Designing a small binder for a DUF1934 domain-containing protein

The site on this DUF1934 domain-containing protein from Mycoplasmatota poses a problem of mixed chemistry. Its strands present aromatic and aliphatic side chains among serines, threonines and amides, with loops alongside. A binder has to cover the greasy parts without leaving buried polar groups unpartnered. Every structure and effect described here is a prediction, and none rests on measured binding.

The target sequence is: MRVKFSSLIKSPQSEDQKIAFESKLEKEEEISIDTQEPFTSYTFTNPENKGVLRIEIYNNKALLITEFSTIVLDKEQKHTIEYNTTYGQMFLESSLQLLSKTENEVNIHYSLYTLKGELVGQYFVVLEIEN

The starting 81-residue minibinder is: MELIIFENLGLDEDEFKAVGFLIEEDEDDRVSLYVILRNKQFGTPIVASFDFDLDDEEQKEAFEELKENLEENGVRLIKVQ

Each round changes the binder and compares the result with the best design so far.

Round 1 tries p.Tyr34Trp/p.Gly43Ile/p.Arg76Gln, and predicted affinity falls. Originally, binder Tyr34 rests on target Met90, Arg76 on target Gln13, and Gly43, in the third strand, skims target Ile9, Ile19 and Tyr123. The variant cannot be placed reliably on the target. Isoleucine may crowd a spot suited to glycine, but the three effects cannot be separated.

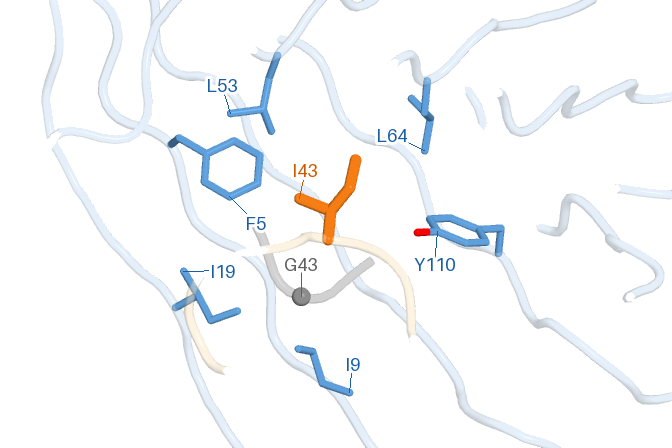
Binder p.Gly43Ile near target Ile9, Ile19 and Leu53, with the old side chain gray, the new one orange and target residues blue. Each close-up shows one of several predicted models, with close polar atoms joined by dashes; the description keeps to bonds found in a majority of the models.

In round 2, p.Leu22Ala/p.Ile46Leu underperforms in silico. Binder Leu22, in the first strand, covers target Met90, while Ile46, in the third, lies against target Phe68 and Tyr83. No dependable binding geometry emerges. Shortening one hydrophobic side chain and reshaping the other could each loosen the fit.

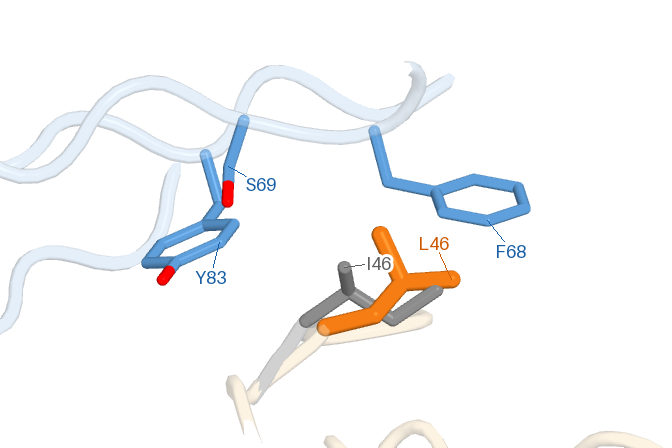
Binder p.Ile46Leu beside target Phe68, Ser69 and Tyr83.

Round 3 makes the single change p.Phe16Ile, which is predicted to be harmful. Binder Phe16, in the first strand, meets target Phe68; with isoleucine, the arrangement of the complex becomes uncertain. A flat ring probably suits this aromatic partner better than a branched chain does.

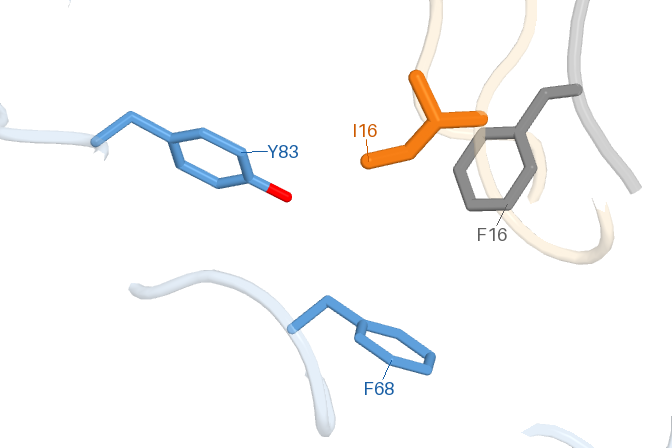
Binder p.Phe16Ile with target Phe68 and Tyr83.

With p.Asn69Gln in round 4, predicted binding is improved, and the change is kept. The residue sits in the binder's second helix, and neither amide touches the target consistently, so the contacts do not explain the gain.

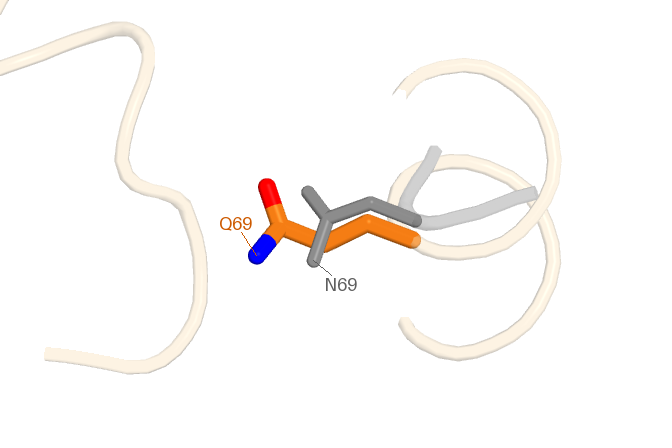
Binder p.Asn69Gln, with no target residue near enough to draw.

Round 5 combines p.Phe16Tyr/p.Leu22Gln/p.Asn39Ile, and predicted affinity decreases sharply. Beforehand, binder Phe16 contacts target Phe68, Leu22 contacts target Met90 and Thr114, and Asn39 grazes target Ile19 and Phe68. The variant has no trustworthy placement. Adding polar groups at two hydrophobic contacts is a plausible cause, although position 39 may contribute.

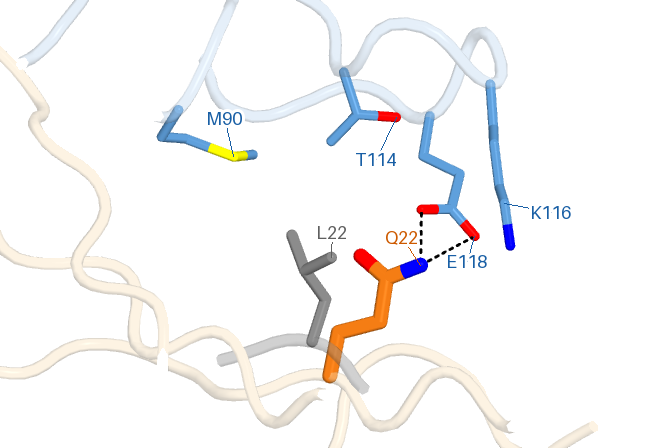
Binder p.Leu22Gln near target Met90, Thr114, Lys116 and Glu118.

Round 6 brings p.Val19Gln/p.Ser32Ile/p.Gln81Asn, and predicted affinity rises. In the binder's first strand, Val19 only brushes target Gln13, whereas Gln19 lies against target Ser11 and hydrogen-bonds to target Tyr123 and the Val120 backbone. Its own backbone bonds to target Ser14. In the second strand, Ile32 reaches target Tyr87, where serine had no steady partner. Terminal Asn81 gives up faint contacts with target Lys116 and Glu118.

Binder Tyr34 also gains contact with target Gly88 and Gln89, including a hydrogen bond to the latter's backbone, while binder Ile46 and Val47 lose target Tyr83 and Leu92, respectively. The new polar network and the cover on target Tyr87 may both help. All three changes carry forward.

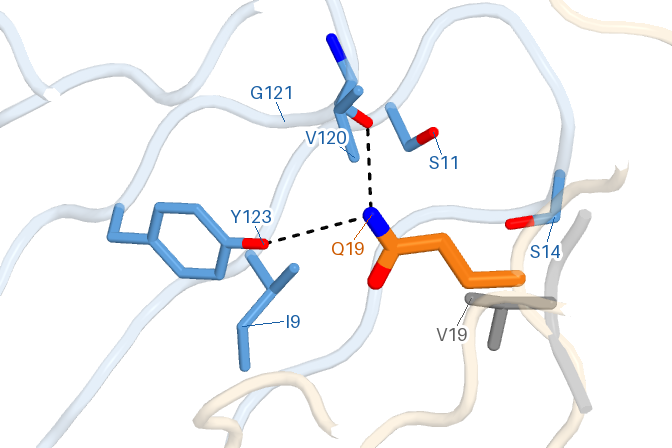
Binder p.Val19Gln among target Ser11, Ser14, Val120 and Tyr123.

For p.Val47Met/p.Leu77His in round 7, predicted binding is greatly reduced. Binder Val47, in the third strand, nestles against target Tyr83, Thr85 and Met90, while the loop residue Leu77 hardly reaches target Gln13. The variant's position on the target is unresolved. Methionine may be too long for valine's niche, though the histidine cannot be excluded as a cause.

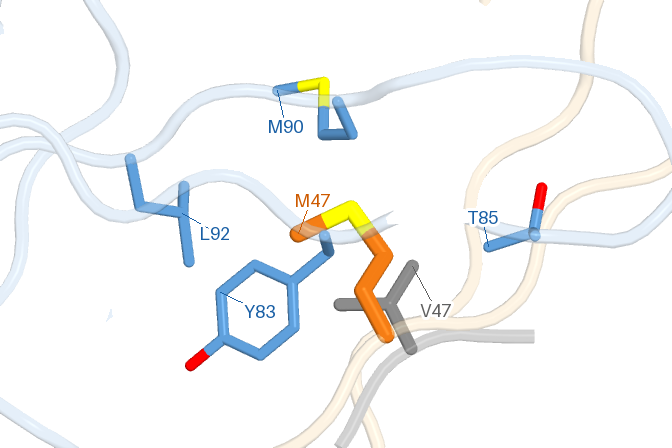
Binder p.Val47Met with target Tyr83, Thr85, Met90 and Leu92.

Round 8 introduces p.Tyr34Ile/p.Ile36Val/p.Ile46Gln, and predicted affinity decreases. In the binder's second strand, Ile34 keeps target Met90 but loses tyrosine's contacts with Gly88 and Gln89, hydrogen bond included. Binder Val36 retains target Val120 but lets go of Met90, and Gln46 trades target Phe68 for Tyr83. Despite some gains elsewhere, binder Gln19 loses its bonds to target Ser14 and Tyr123, and Ile32 leaves target Tyr87. Thinner hydrophobic cover may underlie the decline.

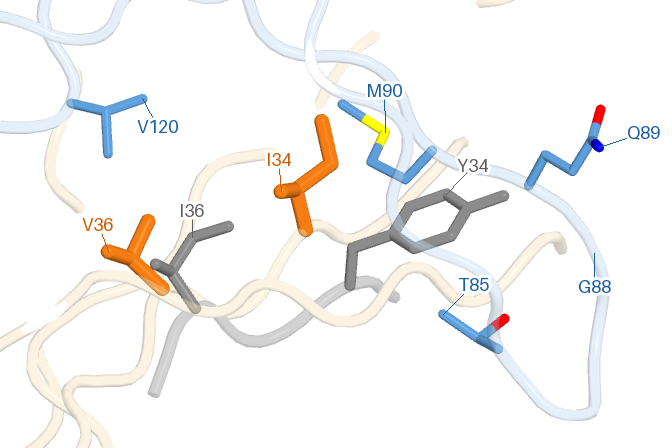
Binder p.Tyr34Ile/p.Ile36Val near target Gly88, Gln89, Met90 and Val120.

Predicted affinity falls steeply in round 9, with p.Leu22Ile/p.Pro45Thr/p.Ala48Leu. Before the changes, binder Leu22 touches target Met90, and Ala48 skims target Thr85. Binder Pro45, in the third strand, presses on target Leu112 and Tyr123 while its backbone bonds to target Tyr83. No convincing complex is modelled afterward. Losing proline's rigid, nonpolar ring could matter, as could new branching or bulk at the other positions.

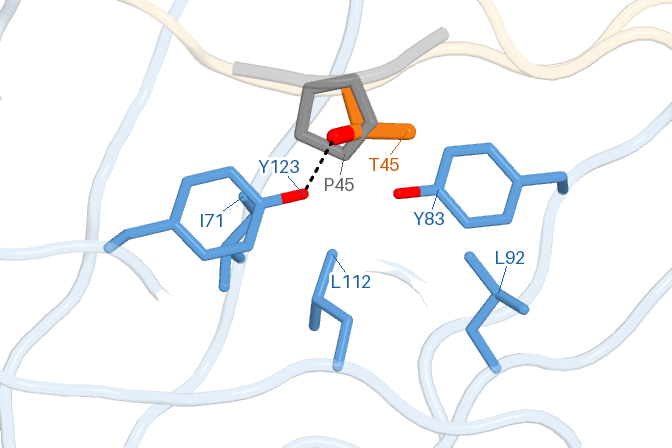
Binder p.Pro45Thr among target Ile71, Tyr83, Leu112 and Tyr123.

Round 10 tests p.Tyr34Trp alone, and predicted binding is essentially unchanged. Tryptophan keeps target Gly88, Gln89 and Met90 and adds Thr85, but the hydrogen bond to the Gln89 backbone disappears, as does binder Ile32's contact with target Tyr87. Gains and losses seem to balance, which hints that the other changes drove round 1. Tyrosine stays.

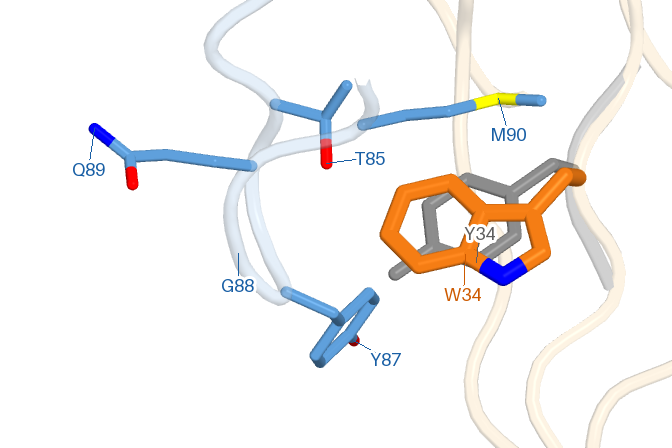
Binder p.Tyr34Trp against target Thr85, Gly88, Gln89 and Met90.

The round 11 variant, p.Ala18Ile/p.Phe42His/p.Phe50Tyr, underperforms in silico. Binder Phe42 extends from a loop onto target Phe5, Phe21, Asn46, Gly51, Val52 and Leu53. Histidine keeps only Phe5 and Leu53 and adds target Thr66. Binder Ile18, like alanine, scarcely meets target Ser14, while Tyr50 makes firmer contact with target Tyr87. Binder Gln41 gains packing on target Asn46, but Ser49 and Val80 lose theirs on target Thr85 and Glu118, respectively. A polar ring among greasy residues may be costly, but its effect is not isolated.

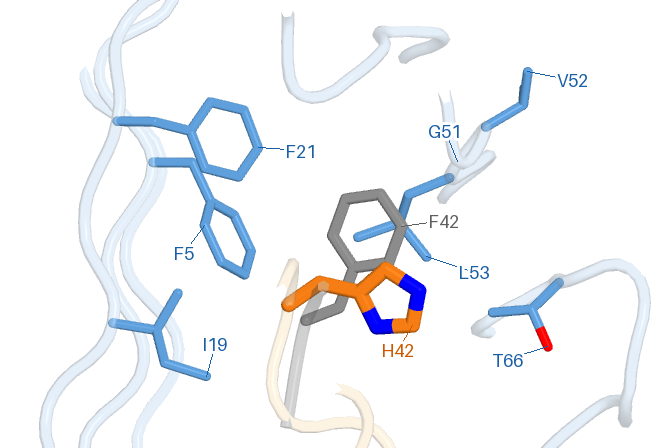
Binder p.Phe42His with target Phe5, Phe21, Leu53 and Thr66.

Round 12 pairs p.Arg38Asn/p.Phe42Thr, and predicted affinity increases. In the binder's second strand, Asn38 preserves arginine's packing on target Ile9 and Gln17 and the hydrogen bond to Gln17, but drops those to target Ser14 and the Glu15 backbone. Binder Thr42 exchanges phenylalanine's whole patch for target Thr66, and binder Lys17 now meets target Gln17. The shrinking contacts do not readily explain the gain, though filling that patch appears unnecessary. Both changes are retained.

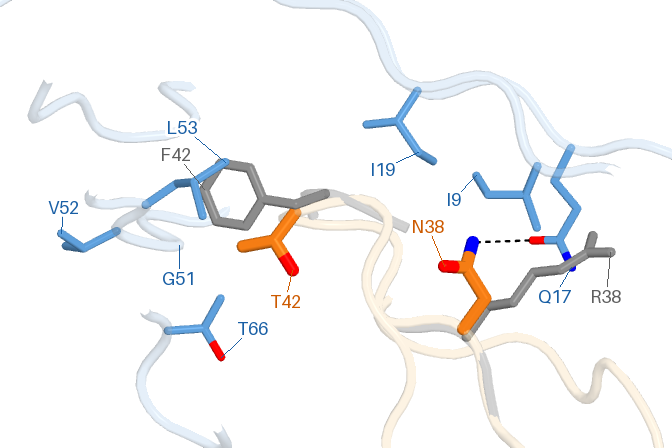
Binder p.Arg38Asn/p.Phe42Thr near target Ile9, Gln17, Leu53 and Thr66.

In round 13, p.Asp51Asn is predicted to be harmless but brings no clear benefit. Either side chain lies against target Tyr87 from the binder's third strand, suggesting that the charge matters little. Aspartate remains.

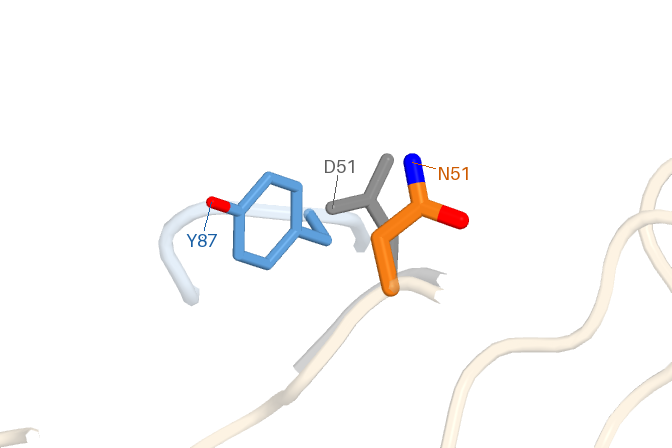
Binder p.Asp51Asn beside target Tyr87.

Round 14 tries p.Val47Ser, and predicted binding is strongly reduced. Serine hydrogen-bonds to the backbone of target Met90 but surrenders valine's packing on target Tyr83, Thr85 and Met90. Binder Gln19 also loses its bonds to target Ser14 and Tyr123, and Ile32 slips off target Tyr87. Together with round 7, this suggests that the niche suits a compact hydrophobic group, for which a hydrogen bond is a poor substitute.

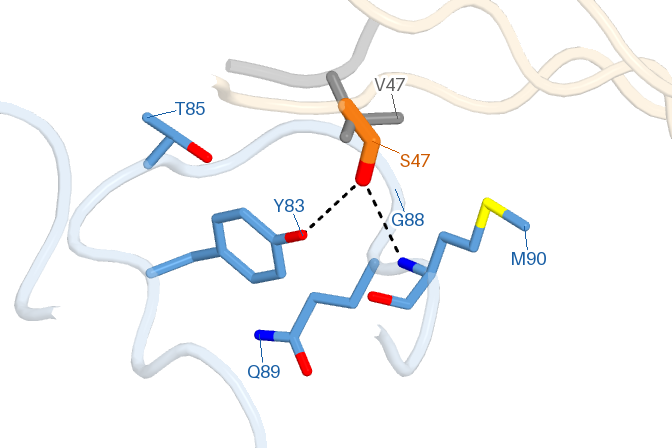
Binder p.Val47Ser with target Tyr83, Thr85 and Met90.

With p.Tyr34Gln/p.Gln41His/p.Phe50Tyr in round 15, predicted affinity falls a long way. Binder Gln34 retains only target Met90. In the loop, binder His41 keeps the backbone bond to target Asn46 and contact with Asn49, while its packing shifts from target Gly51 to Asn46. Binder Tyr50 again settles on target Tyr87. Hydrogen bonds vanish between binder Asn38 and target Gln17, binder Pro45 and target Tyr83, and binder Ser49 and the target Tyr87 backbone. As in round 8, losing the ring at position 34 is a possible, unproven cause.

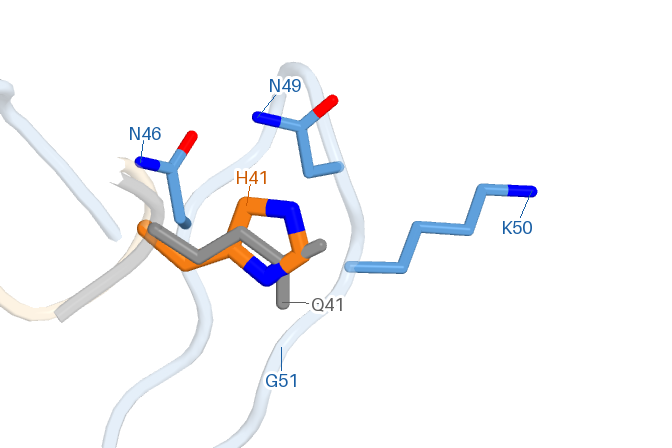
Binder p.Gln41His near target Asn46, Asn49 and Gly51.

Round 16 applies p.Ile46Phe/p.Phe50Leu/p.Lys79Glu, which outperforms the best design so far in silico. Binder Phe46 takes over isoleucine's contact with target Phe68, plausibly offering a broader ring-to-ring fit. Binder Leu50 and Glu79, like their predecessors, only graze target Tyr87 and Glu118, respectively. The backbone of binder Gly43 gains a hydrogen bond to target Ser7, while Ile36 loses target Met90. No single change can claim the gain, and all three are kept.

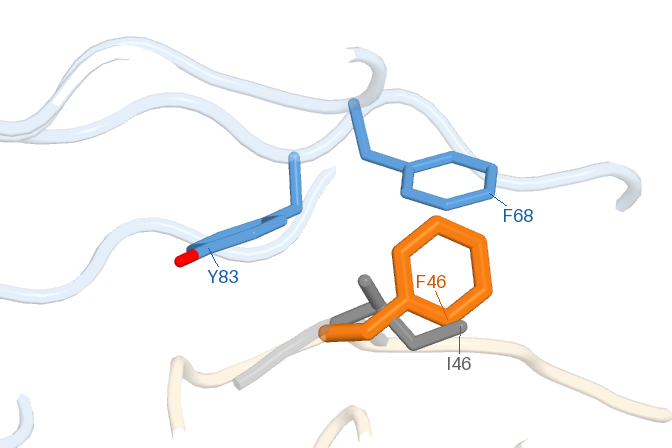
Binder p.Ile46Phe with target Phe68 and Tyr83.

This design is the best overall. It combines the changes from rounds 4, 6, 12 and 16, has a confidently modelled interface, and far outperforms the starting binder in silico.

Its sequence is: MELIIFENLGLDEDEFKAQGFLIEEDEDDRVILYVILNNKQTGTPFVASLDFDLDDEEQKEAFEELKEQLEENGVRLIEVN

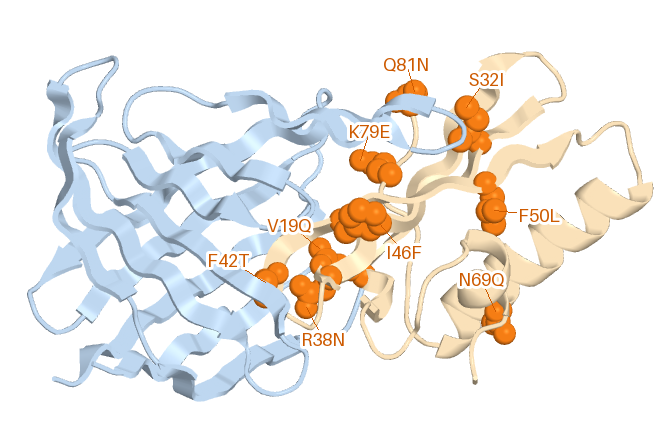
The final complex, with the target pale blue, the binder pale orange and side chains that differ from the start as orange spheres.

The predictions favor a binder that covers the target's hydrophobic strand residues with well-fitted nonpolar groups. The clearest preferences, from single changes, are valine at binder position 47 against target Tyr83, Thr85 and Met90, and phenylalanine at 16 against target Phe68. Either tyrosine or tryptophan serves at 34, over target Gly88 to Met90. Evidence from combined changes also favors binder Phe46 on target Phe68, Leu22 on target Met90, Pro45 on target Leu112 and Tyr123, Ile32 on target Tyr87, and glycine at 43.

Around these, the favored design places neutral polar partners: binder Gln19 for target Ser14, Val120 and Tyr123, Asn38 for target Gln17, and Ser49 for target Thr85 and Tyr87. Binder position 42 can be small, and 51 needs no charge. The predictions argue against serine at 47 or isoleucine at 16 and, less firmly, against lengthening residue 47, replacing Leu22 or Pro45, or removing the ring at 34.